Redesigning a minibinder against Marinomonas Mmwyl1_2395

The target is the UPF0102 protein Mmwyl1_2395 from Marinomonas.

Target sequence: MRPVTSFLNRKKAPKNNGDKAEQAAEAFLRKQGLRFVERNFFCRIGEIDLIFLDQNTYVFVEVRFRANNTHGNAAESLGQSKLKKVRNSAALWLQKNNKVNNSSRFDAILFDEKIDSQHLTWLKAVF

Starting binder sequence: MPFSFFFLFLSPKNRERYKDKGDQYGAVFSELKELKADLGGILKKGKDDDDEEFIEDLKKLYNLVKSALKEFKKLLSQ

Structure prediction before any mutation:
């Protein structure tokens, strides 16, 4: 049984950087006026970090964080293999939700060095 | 079957990225072929799979991709 202290433990240390980046990206996109649909869609062929609706267009969002100890920026860390898995997962999601005839696009939100709005890059329709 | 399924993955901004219409159709056709192969492989391995809902959804997607490939093949032959 997990006591109340495990709930409070989230205050002692920050969550992992992936979780922080996804939360920050979600908050940013909500402020931009996009409608939140779903987070962390996981299936056996891949995963999608965030799903939003921009008017009638479903926006599948990949979120990446790159600390300052790397040889590239977050944009360069996006592998074509990962983006293909996001696309395939999006195809399954659209099929499952009967949205295959809707417009869709693939965006990326990239944080370089720090997870905040000043280090955020929003790449629309990158794929 | 609507071949438009994967044209919806080619947003206006993505279509601008591929300026030649032949390149656009070729890229979509290549992606659909790869997706079909990936789905087919998973379905073959998953004959004994206990996640019936996932397998059923994957079969539906596989059939949709097959139909889309037929339509894109027509477009590429024009």
């Amino acid at each position: 049984m997990r006591p109340v202290t495990s709930f409070l433990n989230r205050k002692k240390a920050p969550k992992n950087n992936g979780d922080k980046a996804e939360q920050a990206a979600e908050a940013f996109l909500r402020k931009q006026g996009l409608r939140f649909v779903e987070r962390n869609f996981f299936c056996r062929i891949g995963e999608i970090d965030l799903i939003f609706l921009d008017q009638n267009t479903y926006v599948f969002v990949e979120v990446r964080f790159r600390a300052n100890n790397t040889h590239g920026n977050a944009a360069e860390s996006l592998g074509q293999s990962k983006l293909k898995k996001v696309r395939n997962s999006a195809a399954l999601w659209l099929q499952k939700n009967n949205k295959v005839n809707n417009s869709s696009r693939f965006d990326a939100i990239l944080f370089d060095e720090k997870i905040d709005s000043q280090h955020l890059t929003w790449l629309k329709a990158v794929f | 079957m609507p071949f438009s399924f994967f044209f919806l993955f080619l947003s206006p901004k993505n279509r601008e990225r591929y300026k030649d219409k032949g390149d656009q159709y070729g890229a979509v056709f290549s992606e659909l072929k790869e997706l079909k192969a990936d789905l087919g492989g998973i379905l073959k391995k998953g004959k004994d799979d206990d996640d019936e809902e996932f397998i059923e959804d994957l079969k539906k997607l596989y059939n949709l991709v097959k139909s889309a490939l037929k339509e894109f093949k027509k477009l590429l032959s024009q």

Every structure and every effect on binding described here is computed rather than measured.

Design 1. The starting binder receives Ser4Asn, Leu35Phe and Leu76Ile. Ser4 grazes target Asn101, Leu35 rests against target Asn88, and Leu76 has no lasting contact. The combination is predicted to boost binding and becomes the parent for further changes. Asn4 hydrogen-bonds to the backbone of target Asn101 and lies against Asn102 and Ser103, while the larger Phe35 reaches target Ala91 as well as Asn88. Binder Glu31 gains a salt bridge to target Lys84 as binder Asp38 loses one. Both Asn4 and Phe35 plausibly contribute, but their effects cannot be separated.

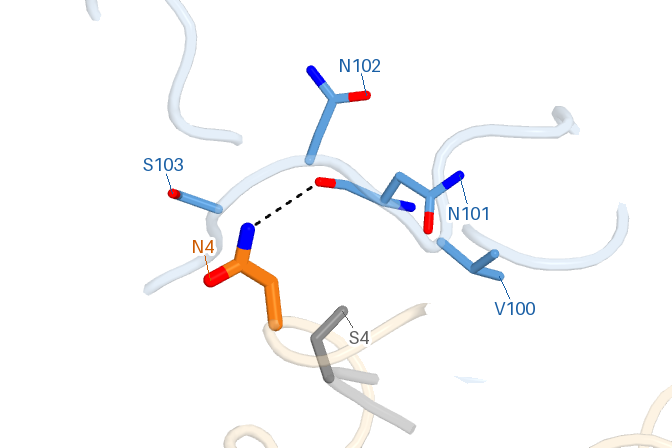
Ser4Asn near target Asn101, Asn102 and Ser103, with the old side chain gray, the new one orange and target residues blue. Each close-up shows one of several predicted models, with close polar atoms joined by dashes; the text goes by what most predictions agree on, which may be fewer bonds.

Design 2. Leu8Gln and Leu61Gln change two binder leucines, the first lying against target Ala91, Leu94 and Phe106, the second against target Ala91, Leu92 and Gln95. The pair is predicted to be very damaging, and the parent is kept. No reliable binding arrangement emerges. Both patches are largely nonpolar, so they probably offer a glutamine amide little in return for the water it must shed.

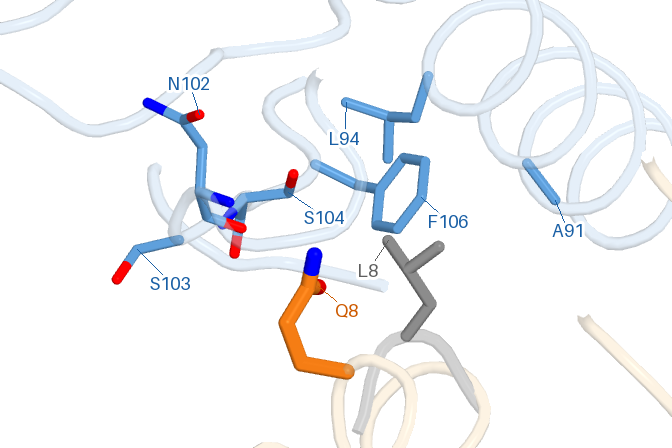
Leu8Gln beside target Ala91, Leu94 and Phe106.

Design 3. Asp51Tyr, Leu61Phe and Leu64Phe add aromatic rings to the binder. In the parent, Leu61 covers target Ala91, Leu92 and Gln95, while Asp51 brushes target Arg44 and Leu64 brushes target Gln95 and Val100. This design is computed to be highly unfavorable. It cannot be placed on the target with confidence. Phenylalanine is hydrophobic but bulkier and flatter than leucine, so crowding is one possible cause.

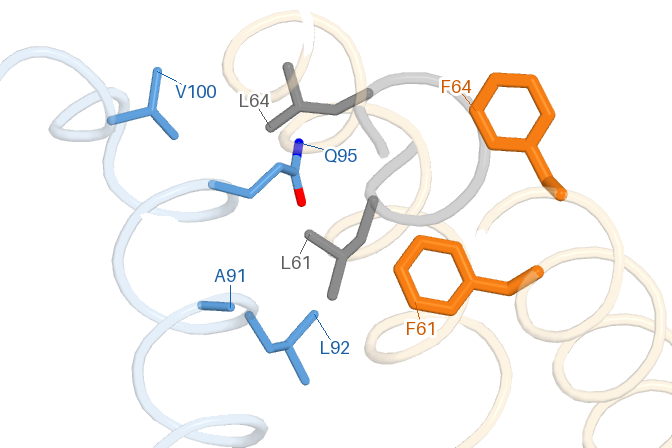
Leu61Phe and Leu64Phe with target Ala91, Leu92, Gln95 and Val100.

Design 4. The substitutions are Leu8Ile, Ile55Thr and Leu61Lys. Leu8 meets target Ala91, Leu94 and Phe106, Leu61 meets target Ala91, Leu92 and Gln95, and Ile55 has no regular partner on the target. Together they are predicted to diminish binding sharply. The model finds no dependable complex. Burying a lysine charge at position 61 is a likely cost, although the other changes may add to it.

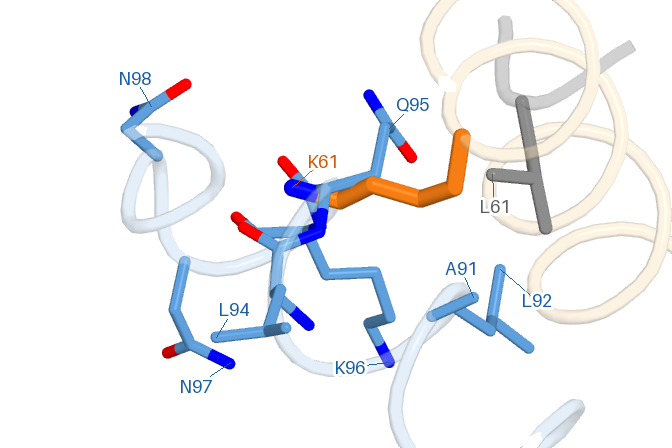
Leu61Lys facing target Ala91, Leu92 and Gln95.

Design 5. Pro2Arg, Leu8Val and Phe9Arg alter the binder's N-terminal region, where Pro2 touches target Val100 and Asn101, Leu8 touches target Ala91, Leu94 and Phe106, and Phe9 touches target Arg87. The set is predicted to be very harmful. Arg2 finds no stable partner, and the shorter Val8 retains only target Leu94. Arg9 hydrogen-bonds to target Asn88 but sits near the positive Lys84 and Arg87, which lose their salt bridges to binder Glu31. Repulsion and reduced packing probably outweigh the new bond.

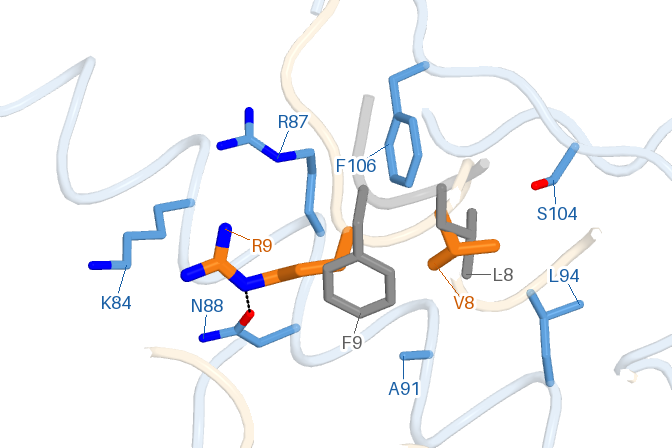
Leu8Val and Phe9Arg among target Lys84, Arg87, Asn88 and Leu94.

Design 6. Leu8Met, Phe9Ile and Phe54Glu come together. Leu8 occupies the target's Ala91, Leu94 and Phe106 patch, Phe9 leans on target Arg87, and Phe54 on target Arg44 and Leu92. The result is computed to be unfavorable. Met8 adds target Ala90 to the patch, Ile9 makes a backbone hydrogen bond with target Arg87, and Glu54 forms a salt bridge with target Arg44. However, position 54 leaves target Leu92, and binder Asn4 releases the target's Asn101 loop. The new polar contacts apparently do not repay these losses.

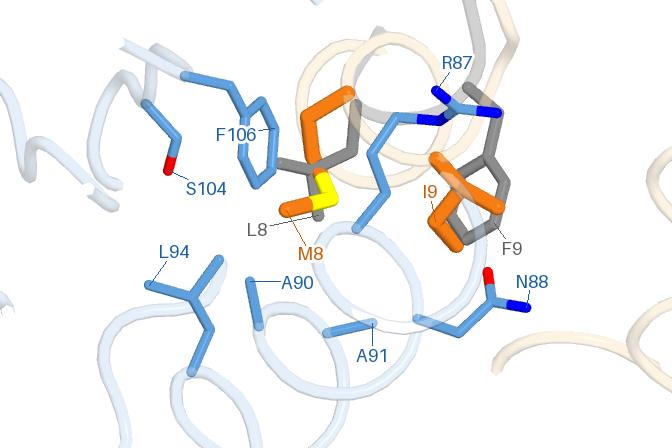
Leu8Met and Phe9Ile near target Arg87, Ala90, Ala91, Leu94 and Phe106.

Design 7. Asn4Ile replaces the binder side chain that hydrogen-bonds to the backbone of target Asn101, and Glu31Lys replaces the one that forms salt bridges with target Lys84 and Arg87. This is predicted to be severely damaging. The binder's position becomes uncertain. Isoleucine cannot make a side-chain hydrogen bond, and lysine would face positive charges, so either change could be responsible.

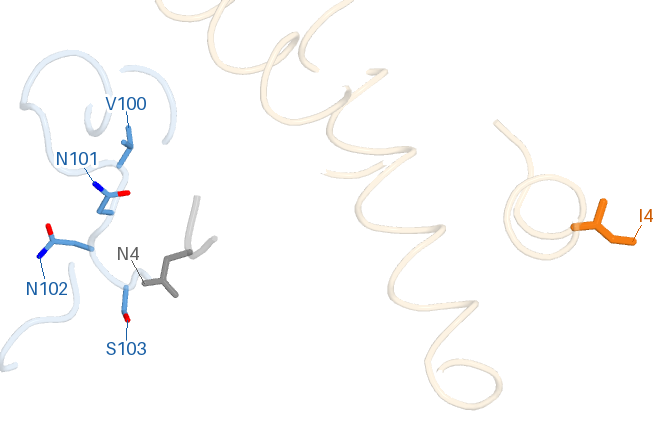
Asn4Ile alongside target Val100 through Ser103.

Design 8. Asn4His is paired with Lys60Asn. Asn4 engages target Asn101, Asn102 and Ser103, whereas Lys60 only skims target Gln95. The pair is predicted to diminish binding. His4 stays against the same loop but lacks the hydrogen bond to its backbone, and Asn60 remains at the margin of target Gln95. The missing bond is the most apparent explanation, though it is not tested alone.

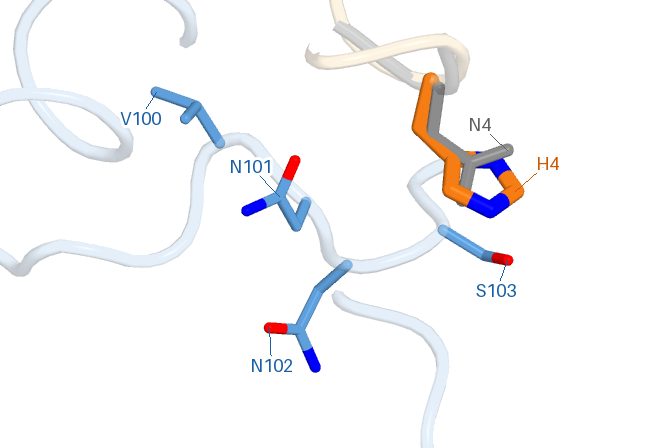
Asn4His next to target Asn101, Asn102 and Ser103.

Design 9. Asp51Glu lengthens a binder loop residue at the edge of target Arg44, and Leu61Ser shortens the side chain against target Ala91, Leu92 and Gln95. The outcome is computed to be strongly unfavorable. No convincing bound structure results. Because Asp51Glu preserves charge at a marginal contact, suspicion falls on the small, polar Ser61, which could not fill leucine's space.

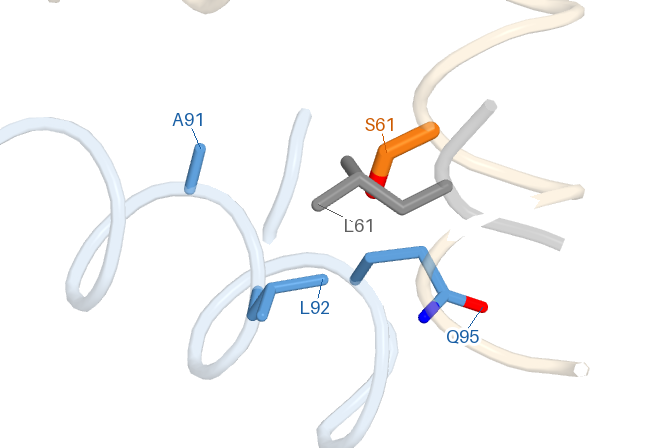
Leu61Ser opposite target Ala91, Leu92 and Gln95.

Design 10. Pro2Asn and Asp38Phe are made in the parent, still design 1, where Pro2 lies against target Val100 and Asn101 and Asp38 has no persistent contact. They are predicted to be advantageous, and this design becomes the parent. Phe38 settles against target Ile45, a good hydrophobic match, while Asn2 only grazes target Phe127. The binder also shifts: its Phe3 gains target Leu83, Arg87 and Phe106, and its Asn4 leaves the target's Asn101 loop. The benefit may come from the added ring, from a rearrangement permitted by removing proline, or from both.

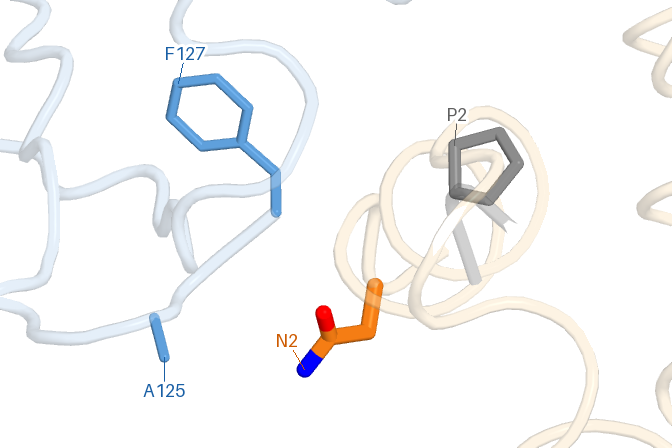
Pro2Asn with target Ala125 and Phe127.

Design 11. The new parent receives Phe35Ser, Asp51Leu and Glu53Met. Phe35 covers target Asn88 and Ala91, while Asp51 and Glu53 lightly touch target Arg44 and Lys96, respectively. The changes are predicted to be highly harmful. The complex is too uncertain to read contacts from. Losing the ring probably leaves a gap, and removing two acids may weaken attraction to this basic surface.

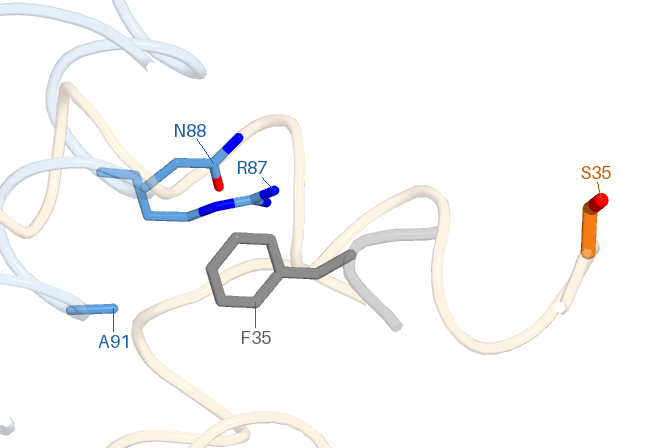
Phe35Ser beside target Arg87, Asn88 and Ala91.

Design 12. Lys45Glu reverses a binder charge with no steady partner on the target, and Leu64Thr changes a residue resting on target Val100. This combination is predicted to diminish binding. Glu45 still makes no lasting contact, and Thr64 hydrogen-bonds to target Gln95 in place of the Val100 contact. The binder moves, regaining some contacts through Asn4 but pulling Phe3 off target Leu83, Arg87 and Phe106. The hydrogen bond seems a poor trade for that packing.

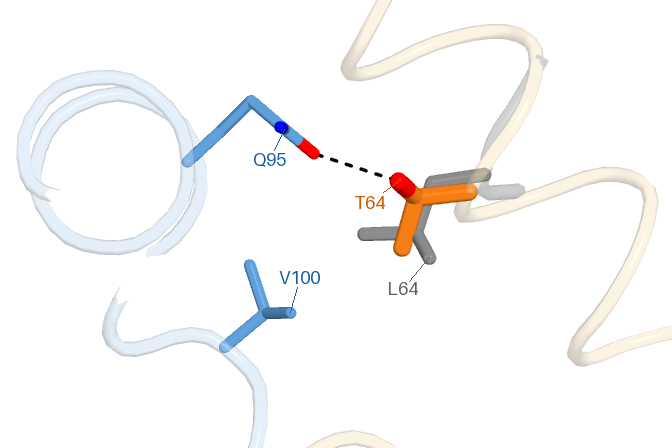
Leu64Thr near target Gln95 and Val100.

Design 13. Phe6Pro, Asn14Ala and Asp49Thr each alter a contact: Phe6 lies along target Arg87, Asn14 hydrogen-bonds to the backbone of target Asn101, and Asp49 forms a salt bridge with target Arg44. The design is computed to be very unfavorable. No trustworthy placement is found. The replacements are poorly suited to reproducing those interactions, and proline may also distort the binder's first helix.

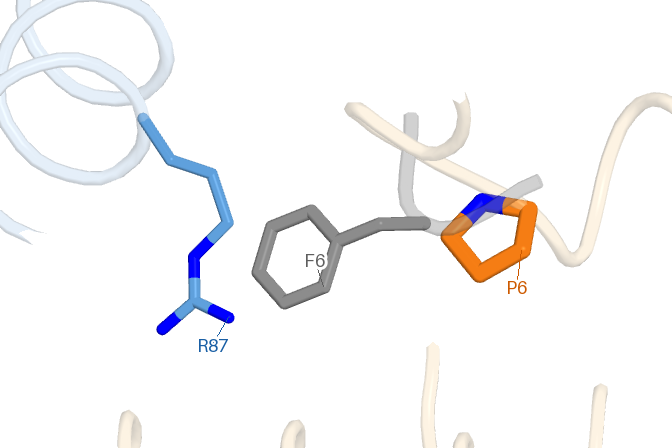
Phe6Pro next to target Arg87.

Design 14. Leu64Thr is combined with Lys70Ala. Leu64 contacts target Val100, and Lys70 has no consistent contact. This pairing is predicted to be harmful. Ala70 stays out of contact, Thr64 again bonds to target Gln95, and the binder again shifts and loses Phe3 packing. Seeing the same response as in design 12, with a different companion substitution, points to Leu64Thr as the likely cause.

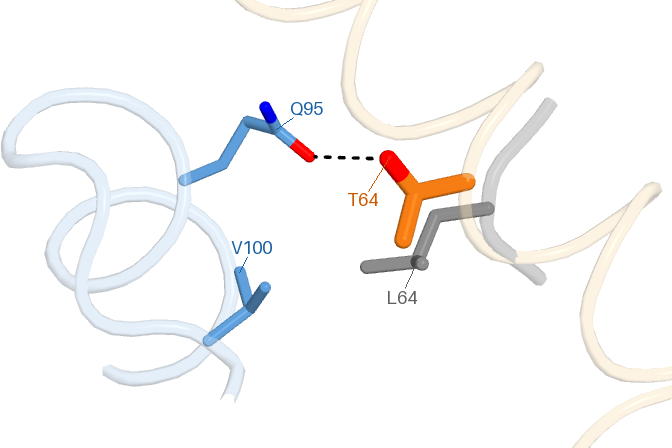
Leu64Thr shown with target Gln95 and Val100.

Design 15. Gly46Ser and Leu58Thr change a binder glycine without stable target contact and a leucine that just reaches target Leu92. They are predicted to be tolerated, leaving binding about the same, and are not carried forward. Ser46 and Thr58 remain similarly peripheral, which may explain the tolerance. Salt bridges appear from binder Asp51 to target Arg44 and from binder Glu53 to target Lys96, without a clear net benefit.

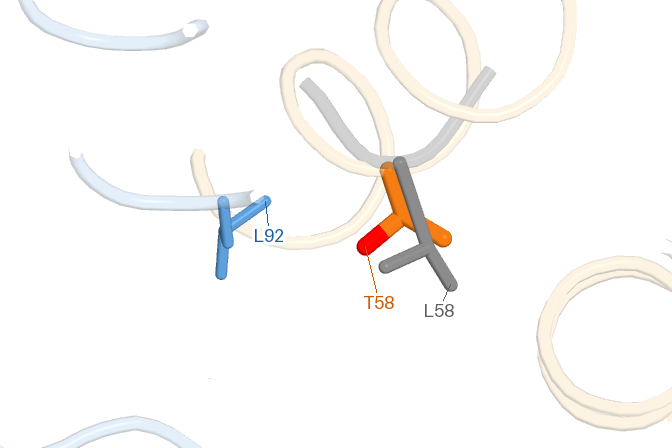
Leu58Thr beside target Leu92.

Design 16. Phe3Leu changes the binder ring that meets target Leu83, Arg87, Phe106 and Phe127, and Glu31Asn changes the acid paired with target Lys84 and Arg87. The two are predicted to diminish binding greatly. The binder has no well-defined position. Leucine probably fills the hydrophobic site less fully, and neutral asparagine cannot form salt bridges, but their shares of the loss are unknown.

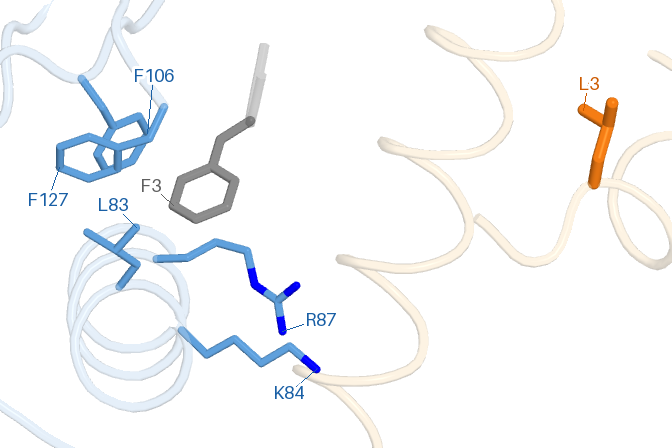
Phe3Leu among target Leu83, Arg87, Phe106 and Phe127.

The best design overall is design 10, which carries Pro2Asn, Ser4Asn, Leu35Phe, Asp38Phe and Leu76Ile. It is predicted to bind far better than the starting binder, and its interface is modelled with confidence.

Final binder sequence: MNFNFFFLFLSPKNRERYKDKGDQYGAVFSELKEFKAFLGGILKKGKDDDDEEFIEDLKKLYNLVKSALKEFKKLISQ

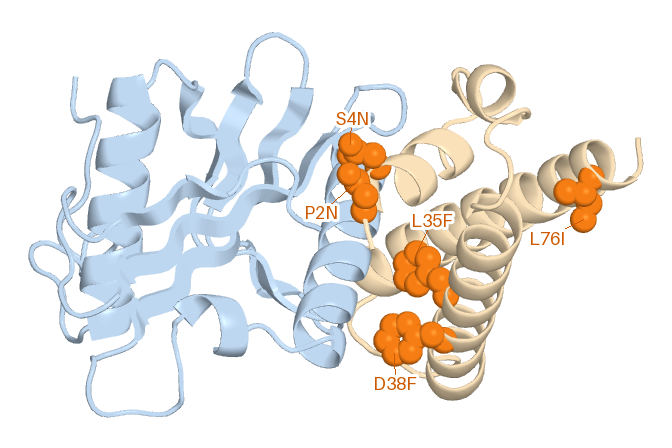
The final complex, with the target pale blue, the binder pale orange and the side chains that differ from the start as orange spheres.

The predictions favor a binder that covers the target helix around Ala91 with well-fitted hydrophobic side chains. Binder position 61 appears to want leucine, since every design with glutamine, phenylalanine, lysine or serine there fares much worse, though each has other changes too. Binder Phe35 covers target Asn88 and Ala91, Phe38 meets target Ile45, Phe54 spans target Arg44 and Leu92, and Leu64 suits target Val100 better than threonine does. In the final arrangement, binder Phe3 lies against target Leu83, Phe106 and Phe127, and binder Phe7 covers the patch around target Leu94 that binder Leu8 occupies in design 1.

Around this core, the predictions favor acids facing the target's basic residues: binder Glu31 with Lys84 and Arg87, Glu34 with Lys84, Asp49 with Arg44, and Asp57 with Lys96. The backbone of target Asn101 takes a hydrogen bond from a binder asparagine, Asn4 at first and Asn14 in the final design. The predictions argue against positive charge near target Lys84 and Arg87, possibly against proline within the first helix, and against giving up hydrophobic packing to gain a hydrogen bond or salt bridge.